# An antibody Fv on the helical face of TnpV

A glutamate projects from a helix of the TnpV protein of Lachnospiraceae, and in the starting complex an arginine, a lysine and a tyrosine of the antibody converge on it. The site around it is helical, apart from the target's terminal histidine. All structures and binding effects described here come from computation, and none has been measured at the bench.

Target: MAIAISYHKGEYGMMYPNIEAEQEKLRLGKFGIMAMEYLEQNHRGRYQMLKMMGRLNEVLQPVEEEANQLLEATVKAYLKKHQPKQKDSTMEMWKIREQAQRTAEETVMAEVINKYH

Starting Fv: VH: EVQLQESGPSLVKPSQTLSLTCSVTGDSVSSNEWSWIRKFPGNKLEYMGYIGGSGYTIYHPSLKSRISITRDTSKNQHYLQLSSVTTEDTATYYCANTRKGYWGEGTLVTVSA VL: DIVLTQSPATLSVTPGDSVSLSCRASQSVIPALHWYQQKSHESPRLLIKYALLRASGIPSRFSGSGSGTDFTLSINSVETEDFGMYFCQQSRGDNYTFGGGTKLEIK

Antibody residues carry H: or L: for the heavy or light chain, while target residues, such as that glutamate, E66, have no prefix. Numbering is sequential along each chain. Every design is compared with its parent, the best design so far.

## The heavy-chain loop beside R46

The first design carries H:G53->L, replacing a CDR-H2 glycine whose backbone hydrogen-bonds to R46. It is predicted to be strongly deleterious. No reliable binding arrangement emerges, perhaps because the loop lacks room for leucine or needs a backbone shape that favors glycine.

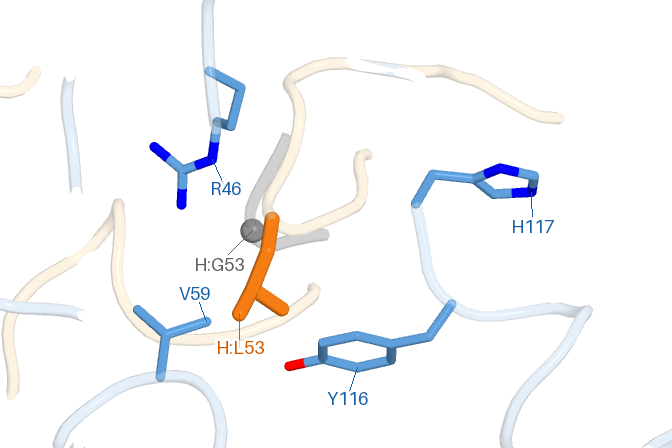
H:G53->L near R46, V59, Y116 and H117, with the old side chain gray, the new one orange and target residues blue. The close-ups each come from a single predicted structure, whose polar contacts are dashed; some don't hold up in repeat predictions, and the text doesn't count them.

## The light chain around E111

In CDR-L1, L:I30->F exchanges an isoleucine resting against E111 for an aromatic residue. This design ranks lower than the parent. The phenylalanine only grazes T74, and the Fv shifts, bringing L:P31 against T107 and E111 while H:S30 loses its hydrogen bonds to R46 and R55. The ring may be too bulky for the original fit.

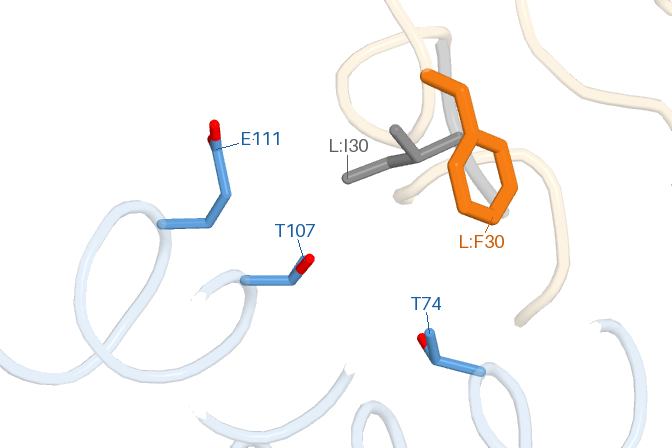
L:I30->F with T74, T107 and E111.

L:R92->K alters a CDR-L3 arginine that forms a salt bridge with E111 and a backbone hydrogen bond to K115. The mutation is expected to enhance affinity and is carried forward. Lysine keeps the positive charge but makes only marginal contact with E111 in this model, and H:S31 loses contact with V59, so the contacts do not explain the gain.

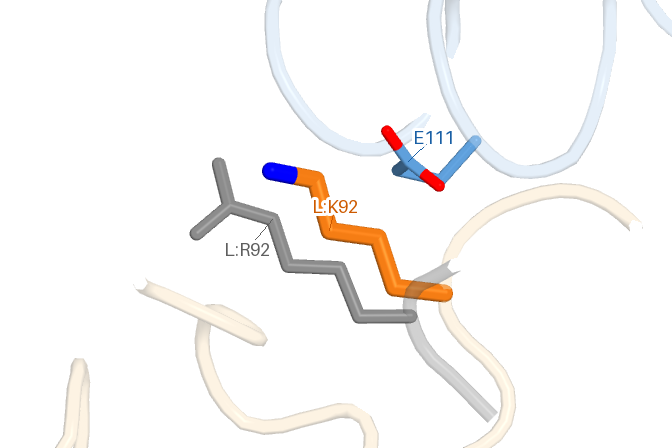
L:R92->K beside E111.

## The second CDR of each chain

H:G52->S adds a small polar side chain where glycine has no steady target contact. It is predicted to be neutral, and the parent stays. The serine lies against Y116, but H:S54 loses a hydrogen bond to the H117 backbone, plausibly an even trade.

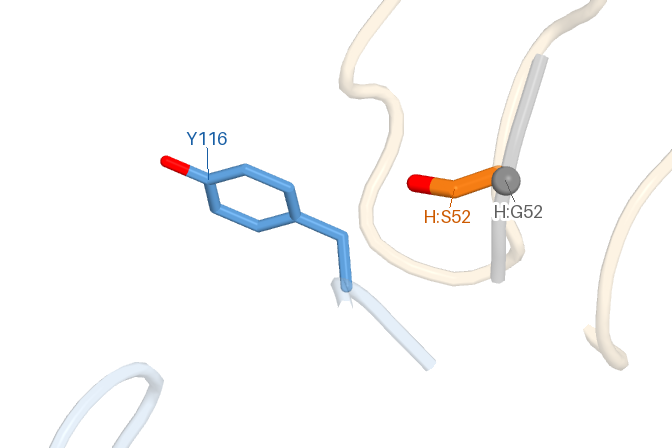
H:G52->S beside Y116, with the parent laid onto the new pose.

L:L52->V shortens a leucine that contacts A73 and K76. The design underperforms badly in silico and has no dependable placement on the target. Valine is also hydrophobic, but it branches closer to the backbone and may fail to reach the helix.

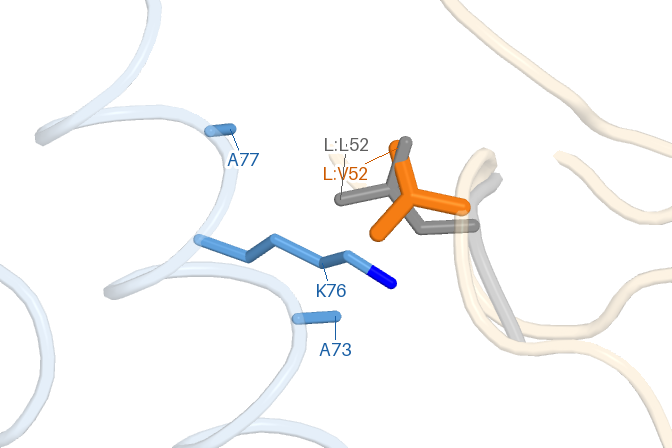
L:L52->V with A73, K76 and A77.

## The helix from E66 to T74

The framework mutation L:K49->H replaces a lysine that forms a salt bridge with E66 and both touches and hydrogen-bonds to Q69. The predicted effect is strongly negative. The complex becomes uncertain, probably because histidine, shorter and mostly uncharged, cannot reproduce the ion pair.

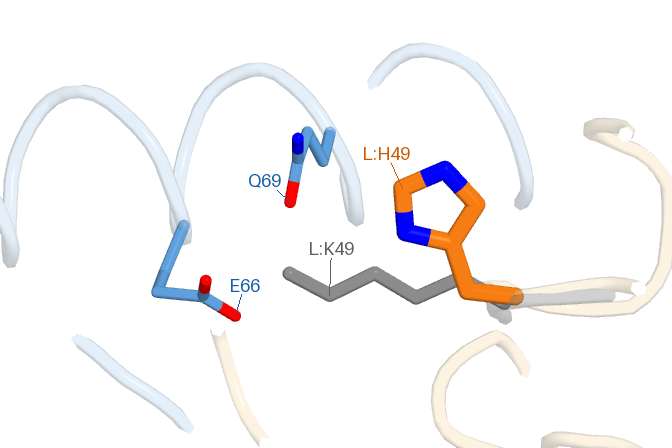
L:K49->H laid onto the parent's pose, with E66 and Q69.

L:K49->Y puts tyrosine in place of the same partner of E66 and Q69. It ranks far lower than the parent, with no trustworthy pose. Tyrosine offers length and a hydrogen-bond donor, which suggests that the missing property is charge or flexibility.

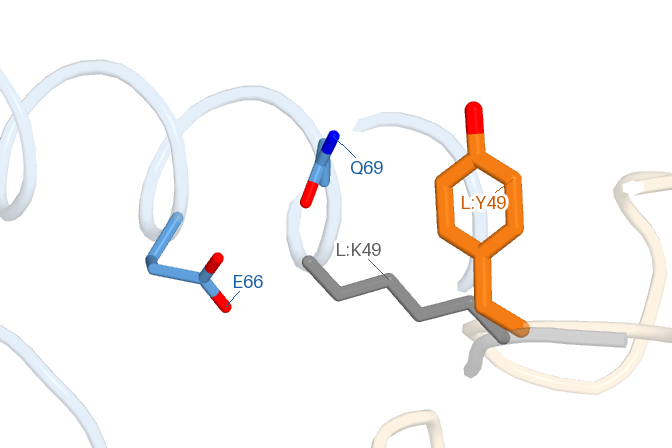
L:K49->Y laid onto the parent's pose, with E66 and Q69.

Farther along the helix, L:P31->V changes a proline that sits against L70, A73 and T74. This design outperforms the parent in silico and succeeds it. Valine keeps the A73 and T74 contacts but gives up L70. Elsewhere, L:Y50 reaches A73, L:S67 hydrogen-bonds to K81, and H:R99 no longer lies near the like charge of K115. Releasing proline's backbone constraint may let the interface settle while keeping this position nonpolar.

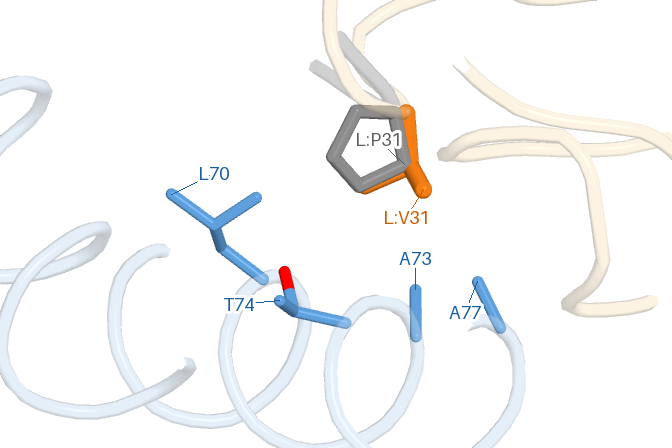
L:P31->V with L70, A73, T74 and A77.

## The terminal histidine

H:Y56->K replaces a CDR-H2 tyrosine that leans on H117. The design ranks about level with the parent and is not kept. Lysine also lies against H117, while nearby contacts rearrange: H:G53 gains a backbone hydrogen bond to H117, and H:S54 loses one to R46. An aromatic ring appears dispensable here.

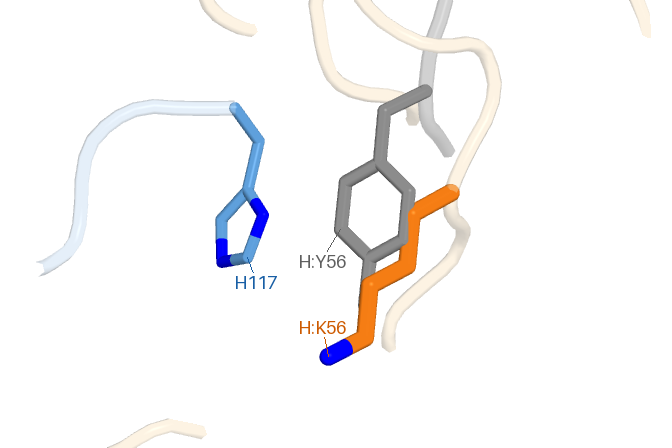
H:Y56->K beside H117.

## The charges facing E66

L:K49->Y is now made in the parent containing L:V31, where the lysine still engages E66 and Q69. It is expected to reduce affinity sharply. Again no credible complex is obtained, suggesting that the altered CDR-L1 cannot compensate for losing the lysine.

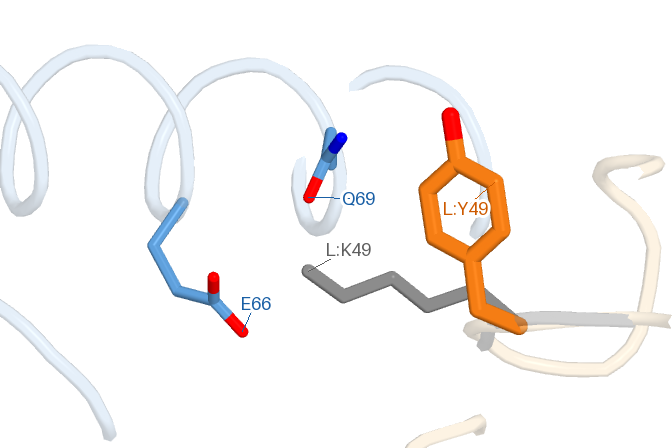
L:K49->Y overlaid on its parent's pose, near E66 and Q69.

In CDR-H3, H:R99->G removes an arginine that rests against E66 and supplies its other salt bridge. The mutation is predicted to be deleterious. Glycine scarcely reaches E66, H:S54 loses its hold on R46, and L:Y50 leaves A73. Lost charge pairing is a likely cause, possibly compounded by a looser loop.

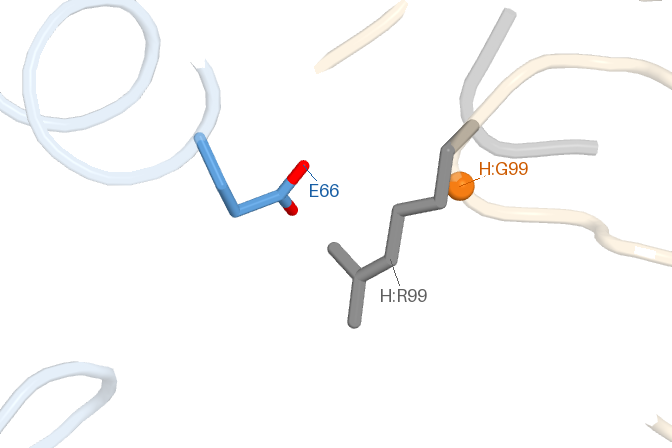
H:R99->G beside E66.

## The flanks near R46 and E111

H:S54->T adds a methyl group to a serine that touches R46, hydrogen-bonds to it through the backbone, and also bonds to the H117 backbone. The predicted effect is neutral, leaving the parent unchanged. Threonine keeps the H117 bond and trades R46 for packing against L39, L50 and H117, so new nonpolar contact may offset the loss.

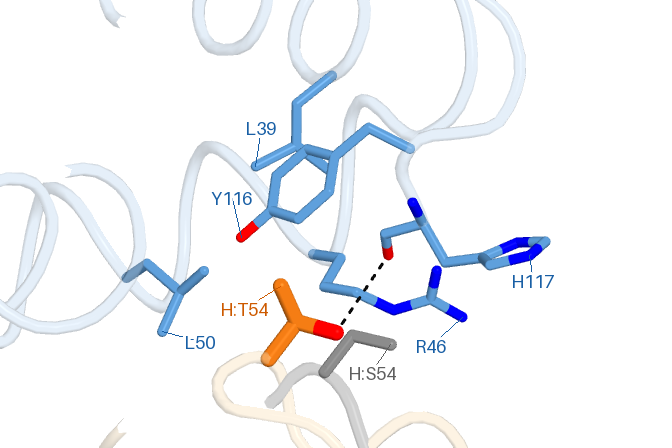
H:S54->T among L39, R46, L50, Y116 and H117.

L:A32->M lengthens a CDR-L1 alanine that makes no consistent contact with the target. It is predicted to be beneficial, and the design becomes the parent. Methionine reaches E111, while H:S31 meets V59 and H:K100 meets P62, although H:S54 loses its backbone bond to R46. The flexible side chain probably fills spare space beside the glutamate's aliphatic stem.

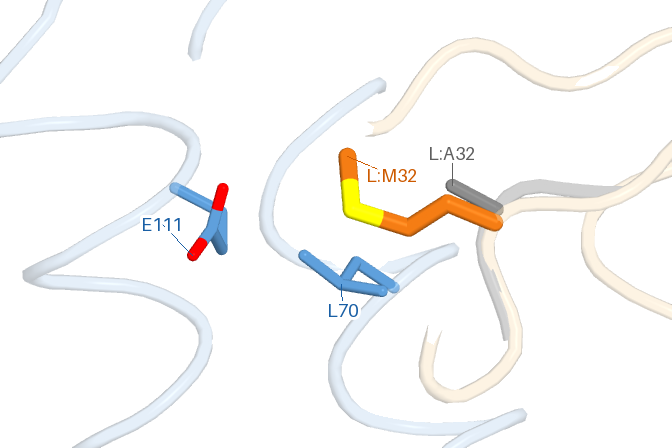
L:A32->M with L70 and E111.

## The light chain at the center and periphery

L:Y50->I replaces a CDR-L2 tyrosine that hydrogen-bonds to E66 and covers Q69 and L70. The design ranks far lower. Isoleucine contacts Q69, L70 and A73 but cannot supply the hydrogen bond. The Fv shifts, gaining contacts with H43 and K115 while losing heavy-chain contacts with E58, V59 and P62. Nonpolar packing alone seems unable to replace the ring and its hydroxyl.

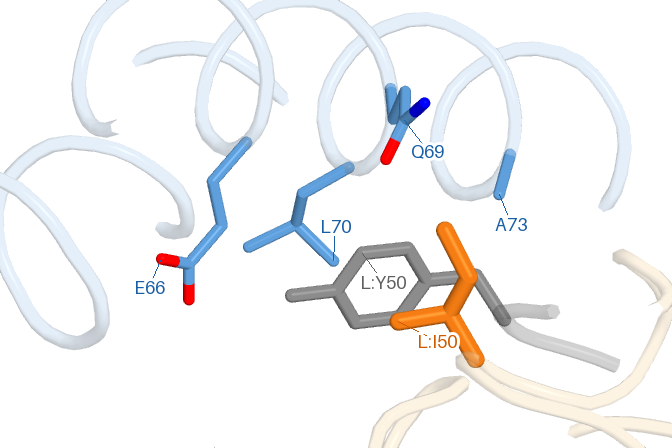
L:Y50->I with E66, Q69, L70 and A73.

L:N95->P changes a CDR-L3 asparagine with no lasting target contact. Predicted affinity is essentially unchanged, and the parent is retained. Proline makes no steady contact either, and the loop apparently tolerates its rigidity.

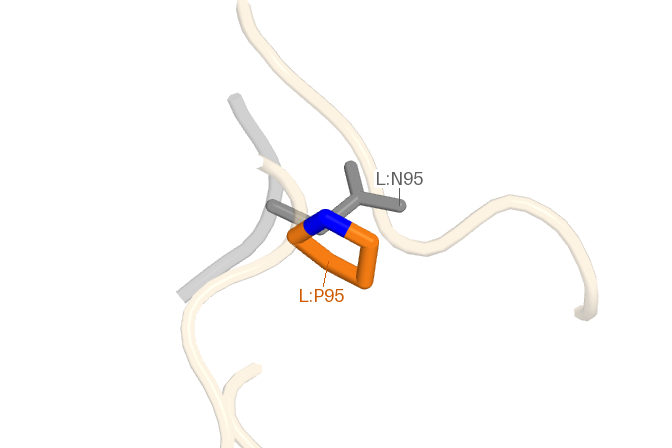
L:N95->P, with no target residue close enough to draw.

## The whole interface

The best design combines L:P31->V/L:A32->M/L:R92->K. It ranks far higher than the starting Fv and has a confidently modelled interface, in which L:K92 now forms a salt bridge with E111.

Final Fv: VH: EVQLQESGPSLVKPSQTLSLTCSVTGDSVSSNEWSWIRKFPGNKLEYMGYIGGSGYTIYHPSLKSRISITRDTSKNQHYLQLSSVTTEDTATYYCANTRKGYWGEGTLVTVSA VL: DIVLTQSPATLSVTPGDSVSLSCRASQSVIVMLHWYQQKSHESPRLLIKYALLRASGIPSRFSGSGSGTDFTLSINSVETEDFGMYFCQQSKGDNYTFGGGTKLEIK

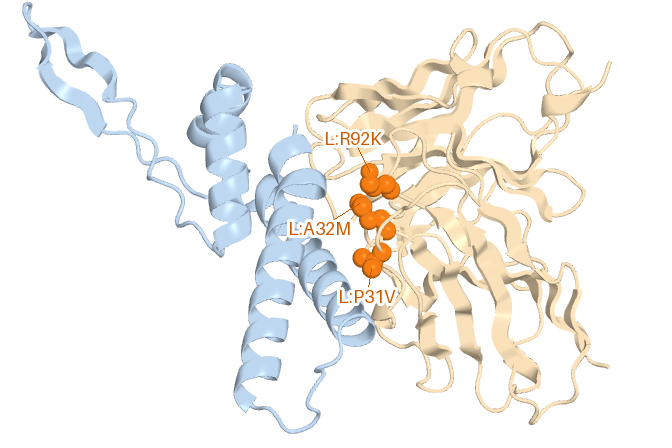
The final complex, with the target pale blue, the binder pale orange and side chains that differ from the start as orange spheres.

The predictions favor a binder that surrounds E66 with two long positive side chains, L:K49 and H:R99, and the hydroxyl-bearing ring of L:Y50. Around A73, they favor the aliphatic side chains of L:V31 and L:L52. At E111, they favor packing by L:I30 and L:M32, with lysine preferred to arginine at L:92.

On the heavy-chain flank, the small residues H:S28, H:S30, H:G53 and H:S54 provide hydrogen bonds across R46, R55, E58 and H117. The mutations tried at H:52, H:54, H:56 and L:95 are tolerated without predicted gain. The models argue against added bulk at H:53 or L:30, a shorter side chain at L:52, and the removal of any of the three polar partners of E66.